Side-chain swaps in a nanobody against a DUF721 protein

The surface covered by this nanobody was a mostly hydrophobic patch, formed by helical segments and a short loop, with charged residues at one edge. It belonged to a DUF721 domain-containing protein from Candidatus Terrybacteria, and the sequence used may be just one domain of that protein. All structures and outcomes here were computed by a structure prediction model, and none was tested experimentally.

Target: MGFLHLKQIIERERDAHPALREVGKIDGLRQAWETRGIALIPAPLQAHARSTVRLEAFRRECVVLRTEDASTAALLMMVRRDLLEVFRGHCPELSVRDVVIRHS

Starting nanobody: QVQLVESGGGLVQAGGSLRLSCAASGSTSGIILWGWYRQAPGKQRELVAAINSDGQIEYADSVKGRFTLSRDNAKNTVYLQMNSLKPEDTAVYYCNVLRGGFYWGQGTQVTVSS

A model of the two together, with the target as the first chain:
Amino acid sequence: MGFLHLKQIIERERDAHPALREVGKIDGLRQAWETRGIALIPAPLQAHARSTVRLEAFRRECVVLRTEDASTAALLMMVRRDLLEVFRGHCPELSVRDVVIRHS
Amino acid sequence: QVQLVESGGGLVQAGGSLRLSCAASGSTSGIILWGWYRQAPGKQRELVAAINSDGQIEYADSVKGRFTLSRDNAKNTVYLQMNSLKPEDTAVYYCNVLRGGFYWGQGTQVTVSS
């Protein structure tokens, strides 16, 4: 079994199991944040945002982003509707309803 | 596509006030986020205050109660009223617009002497 074959086996098991399908949803949303969502943060601040923001959860059709940095949380709140459109565009099958920003 | 001109910076004594202006020209419809950031020597650029398209305003904790952001849509300008200035407010202040990408002004120096 080659490396590529193992990846295919893992993906099939994930799709066949409800808990593993939830992991796939999180991965897709995390990719959306990392590739498109981050672009809503000014470039000089993106490295910091990448290191402090994590996609914590997807529950009740809401993406939960968490950061301990108050400035980053404020920026995410200000562009929350645009973040929602990023997630909806990247993962339309998930029917994302809202984005929740948690600061702690 | 969007050009930003900051003005109003300068030297002021601690406890004093300054008003920064940022005038936008070019393709200014559809601005998502418009605000002020500052960078002191040796530090990372940080948010000071911003307003979004819904009219919500956020301030950095360090400036709340002292700084007031306002927007004049007729003039395509945002203002930052800075009161009770402290030496730690010394920085280059940058205006920034998010509209299909980010656009920065050239910056205006604010220096607060003790």

Numbering runs sequentially along each chain and follows no antibody scheme. In the starting model, the nanobody's Leu33, Asn52 and Glu58 gathered around the target's Met78, while its Asp54 and Ile32 met the target's Arg81 and Asp82, respectively. Leu98 and Phe102 of CDR3, with framework residues Tyr37, Arg45, Leu47 and Trp104, covered the target's Leu40, Ile41, Pro42, Pro44, Leu45 and Leu75. Every swap was made in the nanobody, and each mutant was built on and compared with the best design so far, called the template.

Mutant 1. Ser53Thr and Asp54Leu, both in CDR2, made the modelled interaction much stronger. Position 53 had no steady target contact as either serine or threonine. Asp54 had formed a salt bridge with the target's Arg81, and leucine packed against that arginine instead, as the hydrocarbon part of an arginine allows. Elsewhere, the nanobody's Gln56 settled against the target's Met78, and its Leu98 left the target's Leu40. The gain could not be assigned to either swap alone, and both went into the template.

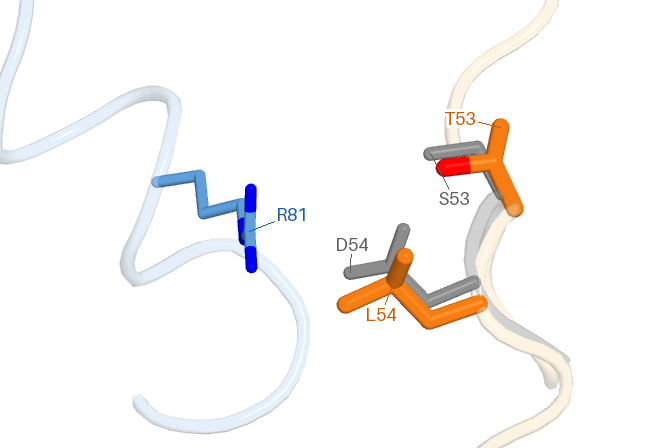
Asp54Leu and Ser53Thr are shown with the target's Arg81, with old side chains in gray, new ones in orange and target residues in blue. The close-ups each come from a single predicted structure, whose polar contacts are dashed; some don't hold up in repeat predictions, and the text doesn't count them.

Mutant 2. With Leu33Val in CDR1, predicted affinity was far lower. Leu33 had rested on the target's Met78, and the valine version could not be placed on the target with confidence. Valine is also hydrophobic, but it is shorter and branches next to the backbone, so it may have lacked the reach or shape to meet the methionine. Leucine stayed.

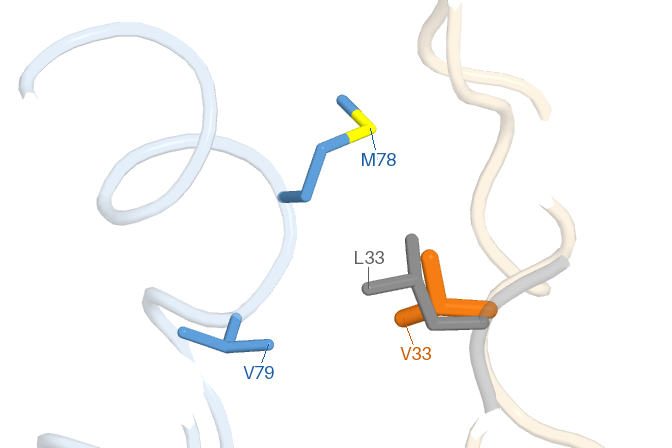
Leu33Val is shown with the target's Met78 and Val79.

Mutant 3. Leu54Asp in CDR2, combined with Phe102His in CDR3, was predicted to be advantageous. The returning aspartate restored the salt bridge to the target's Arg81. Histidine kept the phenylalanine's packing on the target's Leu40, Ile41 and Pro42, and added hydrogen bonds to the backbone of Ala39 and Leu40. A ring with polar nitrogens plausibly suited a spot where hydrophobic side chains lay beside accessible backbone, although the salt bridge may also have contributed. This became the template, differing from the start by Ser53Thr and Phe102His.

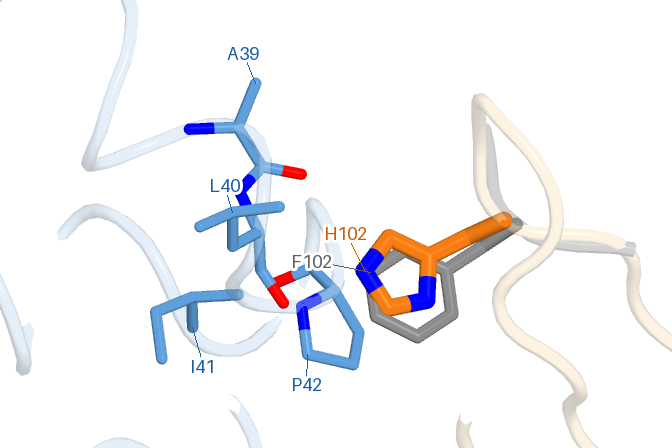
Phe102His is shown with the target's Ala39, Leu40, Ile41 and Pro42.

Mutant 4. The pair Asp54Gly and Leu98Val was predicted to be very damaging. In the template, Asp54 was paired with the target's Arg81, and Leu98 again lay against the target's Leu40. The mutant had no reliable bound arrangement. Glycine offered the arginine neither charge nor packing, and valine shortened a hydrophobic side chain in CDR3, so either could have been responsible. Both were dropped.

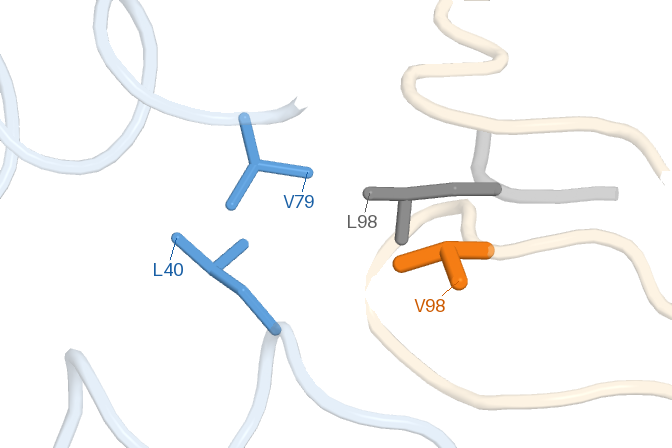
Leu98Val is shown with the target's Leu40 and Val79.

Mutant 5. Asn52His in CDR2 and Leu98Glu in CDR3 had a strongly negative predicted effect. Asn52 had both packed on the target's Met78 and hydrogen-bonded to its backbone, while Leu98 had touched the target's Leu40. No confident complex emerged. Histidine may have been unable to reproduce the amide's geometry, and glutamate would have put a charge beside a hydrophobic residue. The template was unchanged.

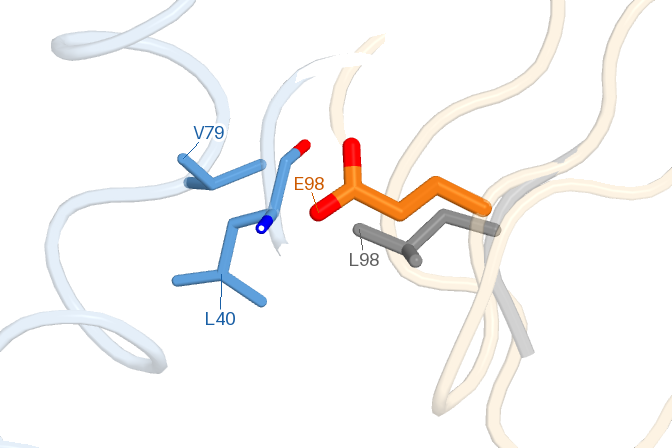
Leu98Glu, laid onto the earlier design's pose, is shown with the target's Leu40 and Val79.

Mutant 6. When Asp54Tyr was combined with His102Leu, the modelled interaction became much weaker. The position of the nanobody on the target was now uncertain. Tyrosine could not make the salt bridge to the target's Arg81, and a leucine side chain could not hydrogen-bond to the target's backbone at Ala39 and Leu40. The first mutant had managed without either feature, so the shapes of the new side chains may have mattered too. Neither was kept.

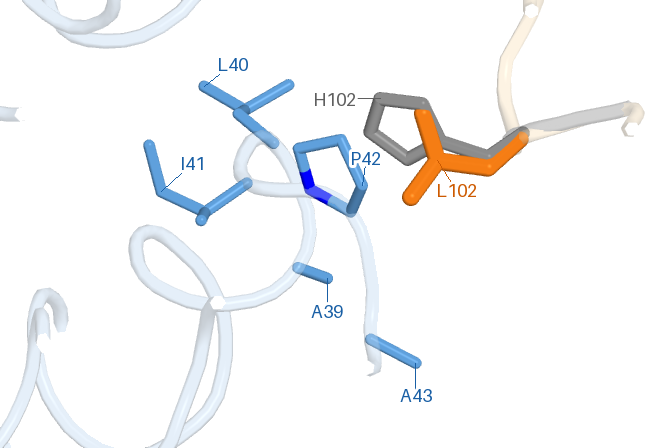
His102Leu, laid onto the earlier design's pose, is shown with the target's Ala39 through Ala43.

Mutant 7. Ile57Lys in CDR2 and Arg99Ile in CDR3 were together predicted to be neutral. Residue 57 only grazed the target's Met78 before and after, and residue 99 made no lasting contact in either form. Exchanging hydrophobic and charged side chains probably mattered little because both sat outside the main interface. The template stood.

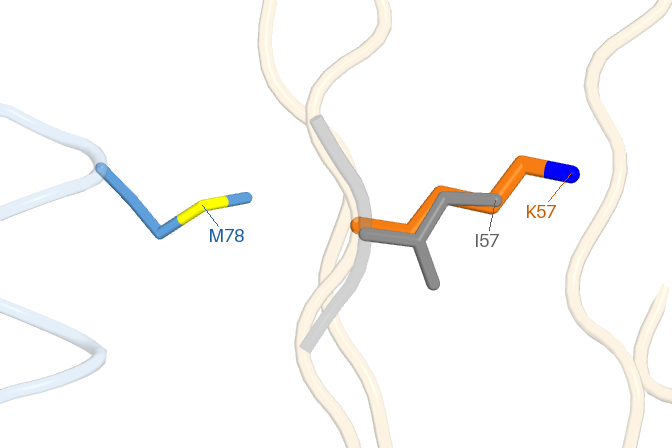
Ile57Lys is shown with the target's Met78.

Mutant 8. The single CDR3 swap Leu98Phe was predicted to be highly deleterious. Phenylalanine packed on the target's Leu40 just as leucine had, and the nanobody's His102 even gained a hydrogen bond to the backbone of the target's Ile41. The contacts therefore did not explain the loss, though a large, flat ring may have fitted the space less well. Leu98 was retained.

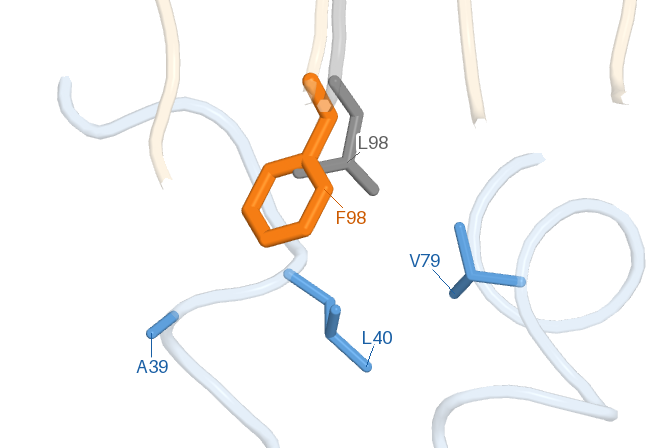
Leu98Phe is shown with the target's Ala39, Leu40 and Val79.

Mutant 9. Gly55Asp in CDR2 left predicted affinity about where it was. Neither residue made a steady contact with the target. The loop apparently had room for a side chain here, but the added charge found no partner, and the swap was not carried forward.

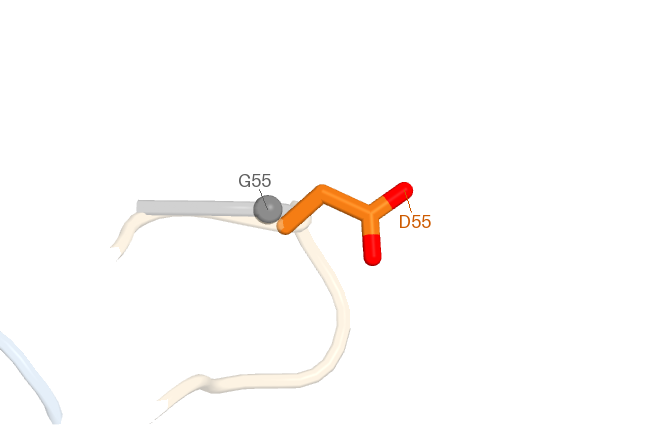
Gly55Asp is shown alone, with no target residue close enough to be drawn.

Mutant 10. After Ile51Trp and Gln56Tyr in CDR2, predicted affinity was much lower. Tryptophan only brushed the target's Met78, as isoleucine had, and tyrosine lost the glutamine's slight contact with the target's Met77 and Met78. The nanobody's Leu33 gained packing on the target's Val79, and its Asp54 on the target's Arg81. These small shifts did not account for the drop. Residue 51 usually points into a nanobody's core, so tryptophan might have disturbed the base of the loop, but it was not tested alone. Both swaps were discarded.

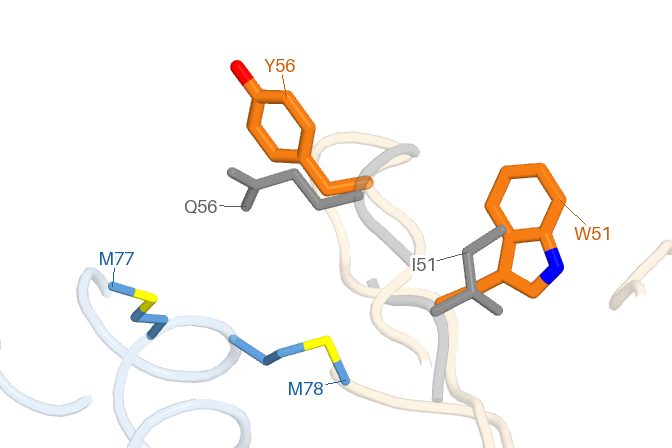
Gln56Tyr and Ile51Trp are shown with the target's Met77 and Met78.

Mutant 11. For Ala50Leu in CDR2 plus Leu98Val in CDR3, the predicted effect was sharply negative. Leu50 packed on the target's Met78, which alanine had hardly reached, and Val98 contacted the target's Pro42 instead of Leu40. Meanwhile, the nanobody's Leu47 came off the target's Leu75, and its His102 lost the hydrogen bond to the target's Leu40 backbone. Adding bulk at one site and removing it at another may have shifted how the surfaces met. The template remained as it was.

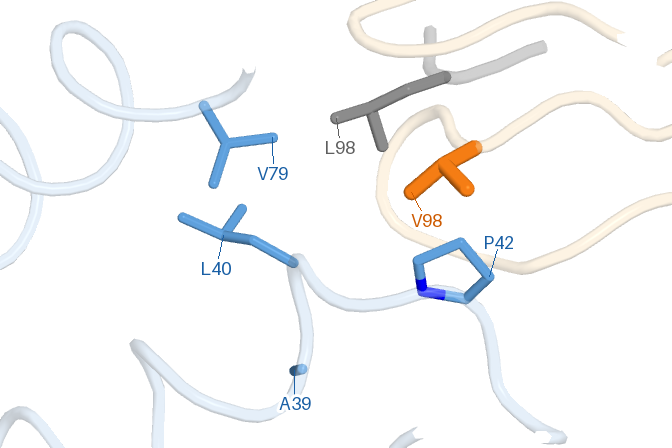
Leu98Val is shown with the target's Ala39, Leu40, Pro42 and Val79.

Mutant 12. Leu33Gln in CDR1 and Asn52Pro in CDR2 weakened the modelled interaction greatly. Both original residues had packed on the target's Met78, and without them no trustworthy complex was found. Glutamine put a polar amide where a hydrophobic contact had been. Proline could not donate the asparagine's hydrogen bond to the target's backbone, and it would also have constrained the loop. Either could have done the harm, and neither was adopted.

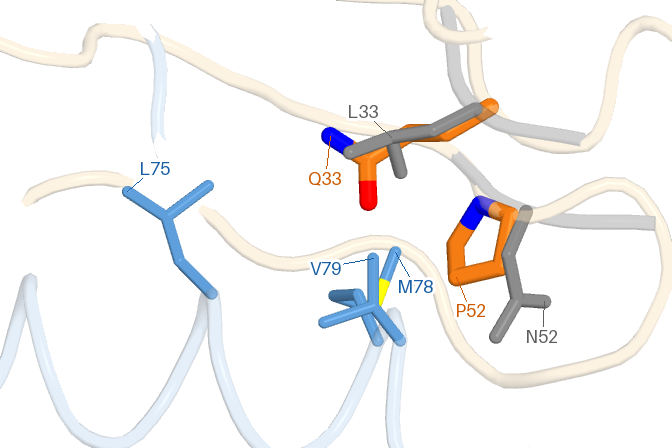
Leu33Gln and Asn52Pro, laid onto the earlier design's pose, are shown with the target's Leu75, Met78 and Val79.

Mutant 13. The neighboring CDR2 swaps Gln56Asn and Ile57Lys were predicted to be tolerated, with no real gain. Asparagine packed on the target's Met78, whereas glutamine had only skimmed Met77 and Met78. Lysine at 57 again stayed at the fringe. The closer contact at 56 apparently added little, and the template was kept.

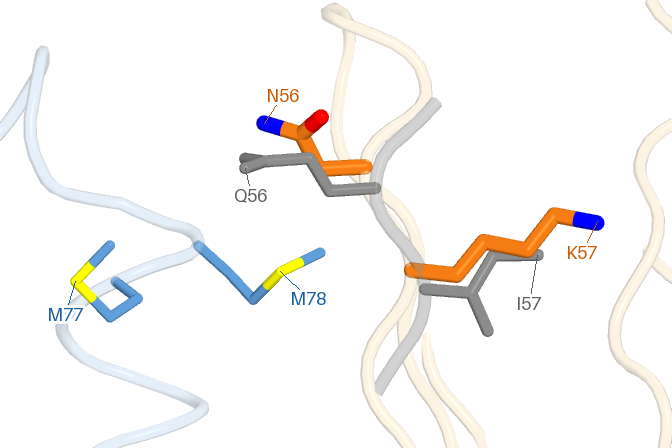
Gln56Asn and Ile57Lys are shown with the target's Met77 and Met78.

Mutant 14. Gln56Ile on its own made no appreciable difference to predicted affinity. Isoleucine kept a faint contact with the target's Met78 and lost the one with Met77. A hydrophobic side chain probably buried too little surface at this edge to help, so glutamine stayed.

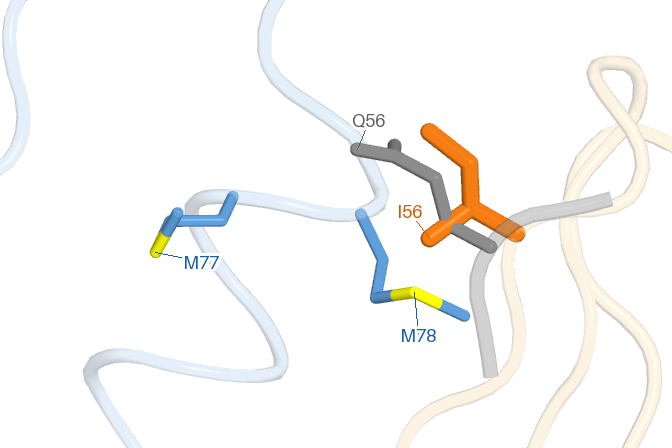
Gln56Ile is shown with the target's Met77 and Met78.

Mutant 15. Ala50Pro together with Leu98Ile was predicted to be severely damaging. Ala50 had been in light contact with the target's Met78 and Leu98 had packed on the target's Leu40, but the mutant could not be positioned reliably. Proline may have distorted the strand leading into CDR2. Isoleucine has leucine's size but branches earlier, which could have changed the fit of CDR3. The two effects were not separated, and both swaps were dropped.

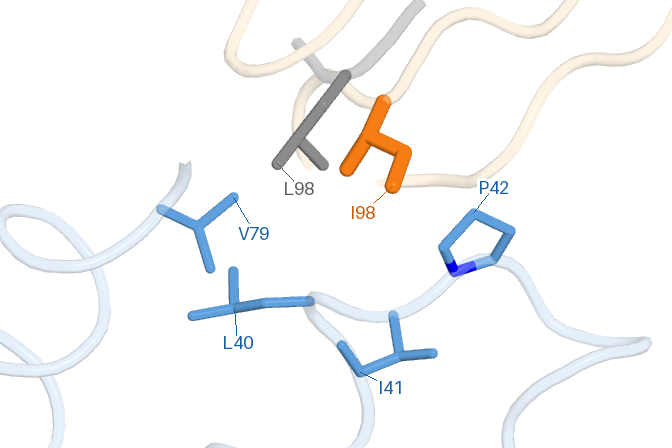
Leu98Ile is shown with the target's Leu40, Ile41, Pro42 and Val79.

Mutant 16. Glu58Tyr in CDR2 was predicted to be beneficial. Glutamate had packed on the target's Ala74 and Met78, and tyrosine kept those contacts while extending along the helix to Ala70 and Ser71. The nanobody's Leu47 also reached the target's Ser71, although its His102 gave up the hydrogen bond to the target's Ala39 backbone. These uncharged target residues had offered glutamate no ionic partner, and the small ones probably left a shallow surface on which a ring could lie. This mutant became the template.

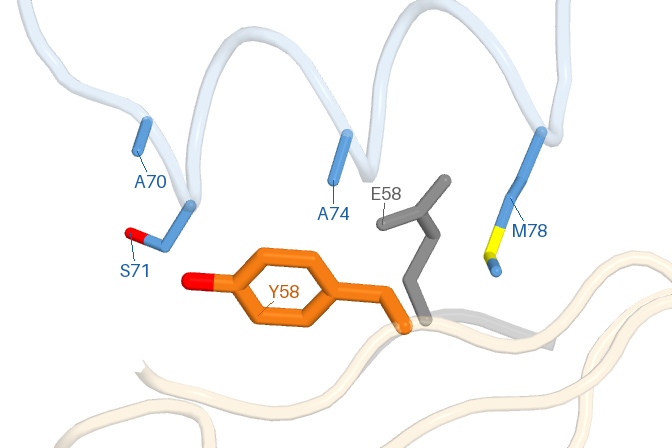
Glu58Tyr is shown with the target's Ala70, Ser71, Ala74 and Met78.

Mutant 17. With Gln56Val, the modelled interaction was essentially unchanged. Like isoleucine before it, valine made only glancing contact with the target's Met78 and no longer touched Met77. This again suggested a peripheral position that accepted small and medium side chains without gaining from them. The swap was left out.

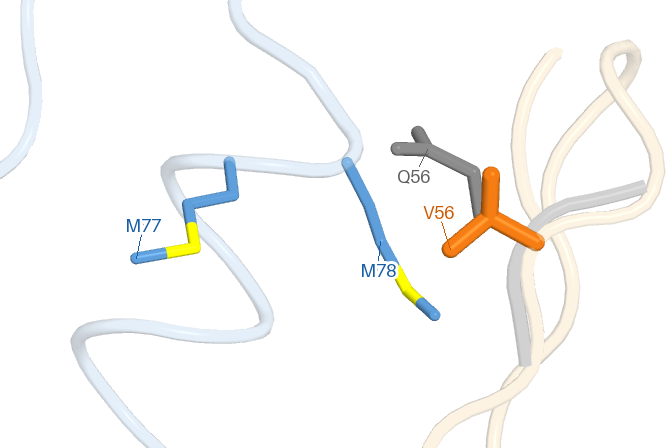
Gln56Val is shown with the target's Met77 and Met78.

Mutant 18. Ala50Arg and Tyr58Ser, both in CDR2, brought predicted affinity down steeply. In this template Ala50 packed on the target's Met78, and Tyr58 spanned the target's helix from Ala70 to Met78. The mutant gave no dependable binding geometry. Arginine would have brought a long, charged side chain into a hydrophobic area, while serine was presumably too small to cover what the ring had. Neither was kept.

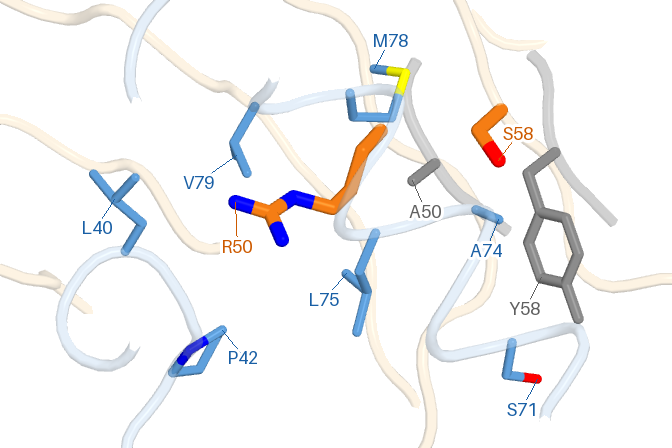
Tyr58Ser and Ala50Arg are shown with target residues including Ser71, Ala74, Leu75 and Met78.

Mutant 19. The predicted effect of Ala50Met with Tyr58Gly was negative. Methionine reached beyond the target's Met78 to Ala74 and Leu75, but glycine gave up the tyrosine's packing and only just touched Met78. The nanobody's Gln56 moved onto the target's Met78, and its His102 regained the hydrogen bond to the target's Ala39 backbone. The flexible methionine may have filled some of the vacated space without making up for the ring. The template stayed in place.

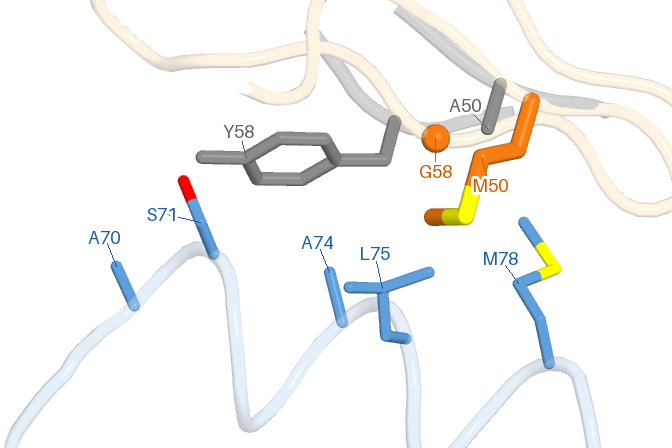
Tyr58Gly and Ala50Met are shown with the target's Ala70, Ser71, Ala74, Leu75 and Met78.

The best design overall was mutant 16, which carried Ser53Thr, Glu58Tyr and Phe102His. Its interface was modelled with confidence, and its predicted affinity was far higher than that of the starting nanobody.

Final nanobody: QVQLVESGGGLVQAGGSLRLSCAASGSTSGIILWGWYRQAPGKQRELVAAINTDGQIYYADSVKGRFTLSRDNAKNTVYLQMNSLKPEDTAVYYCNVLRGGHYWGQGTQVTVSS

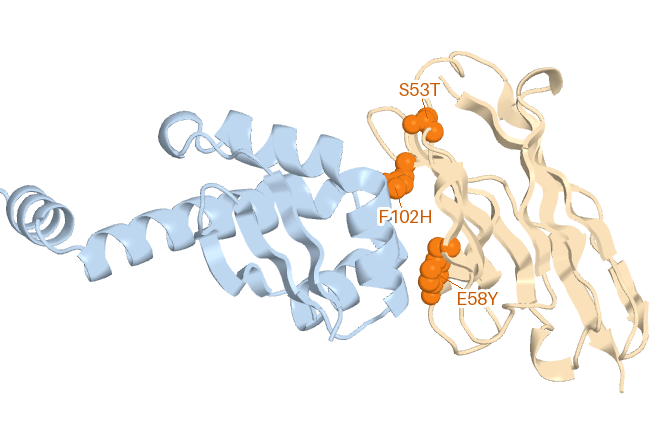
The final complex is shown with the target in pale blue, the nanobody in pale orange and the side chains that differ from the start as orange spheres.

On this target, the predictions favored a close fit around Met78. The nanobody supplied it with leucine at 33, a small alanine at 50, asparagine at 52 for a hydrogen bond to the target's backbone, and tyrosine at 58, whose ring also covered the target's Ala70, Ser71 and Ala74. At the target's Leu40 to Pro42, they favored a design with histidine at 102, combining ring packing with backbone hydrogen bonding. The target's Arg81 was served by aspartate at 54, although leucine also appeared there in an improved design. The nanobody's Ile32, Tyr37, Arg45, Leu47 and Trp104 completed the interface and were never varied.

The predictions also favored keeping leucine at 98, even though its contact with the target's Leu40 came and went and was not among the final contacts. They argued against valine at 33 and phenylalanine at 98, each tested alone. Every mutant that replaced Ala50 or Asn52, or cut back Tyr58, also fared worse, though always alongside a second swap. Positions 55, 56, 57 and 99 accepted most of what was tried without any predicted gain, apart from a deleterious pairing of tyrosine at 56 with tryptophan at 51.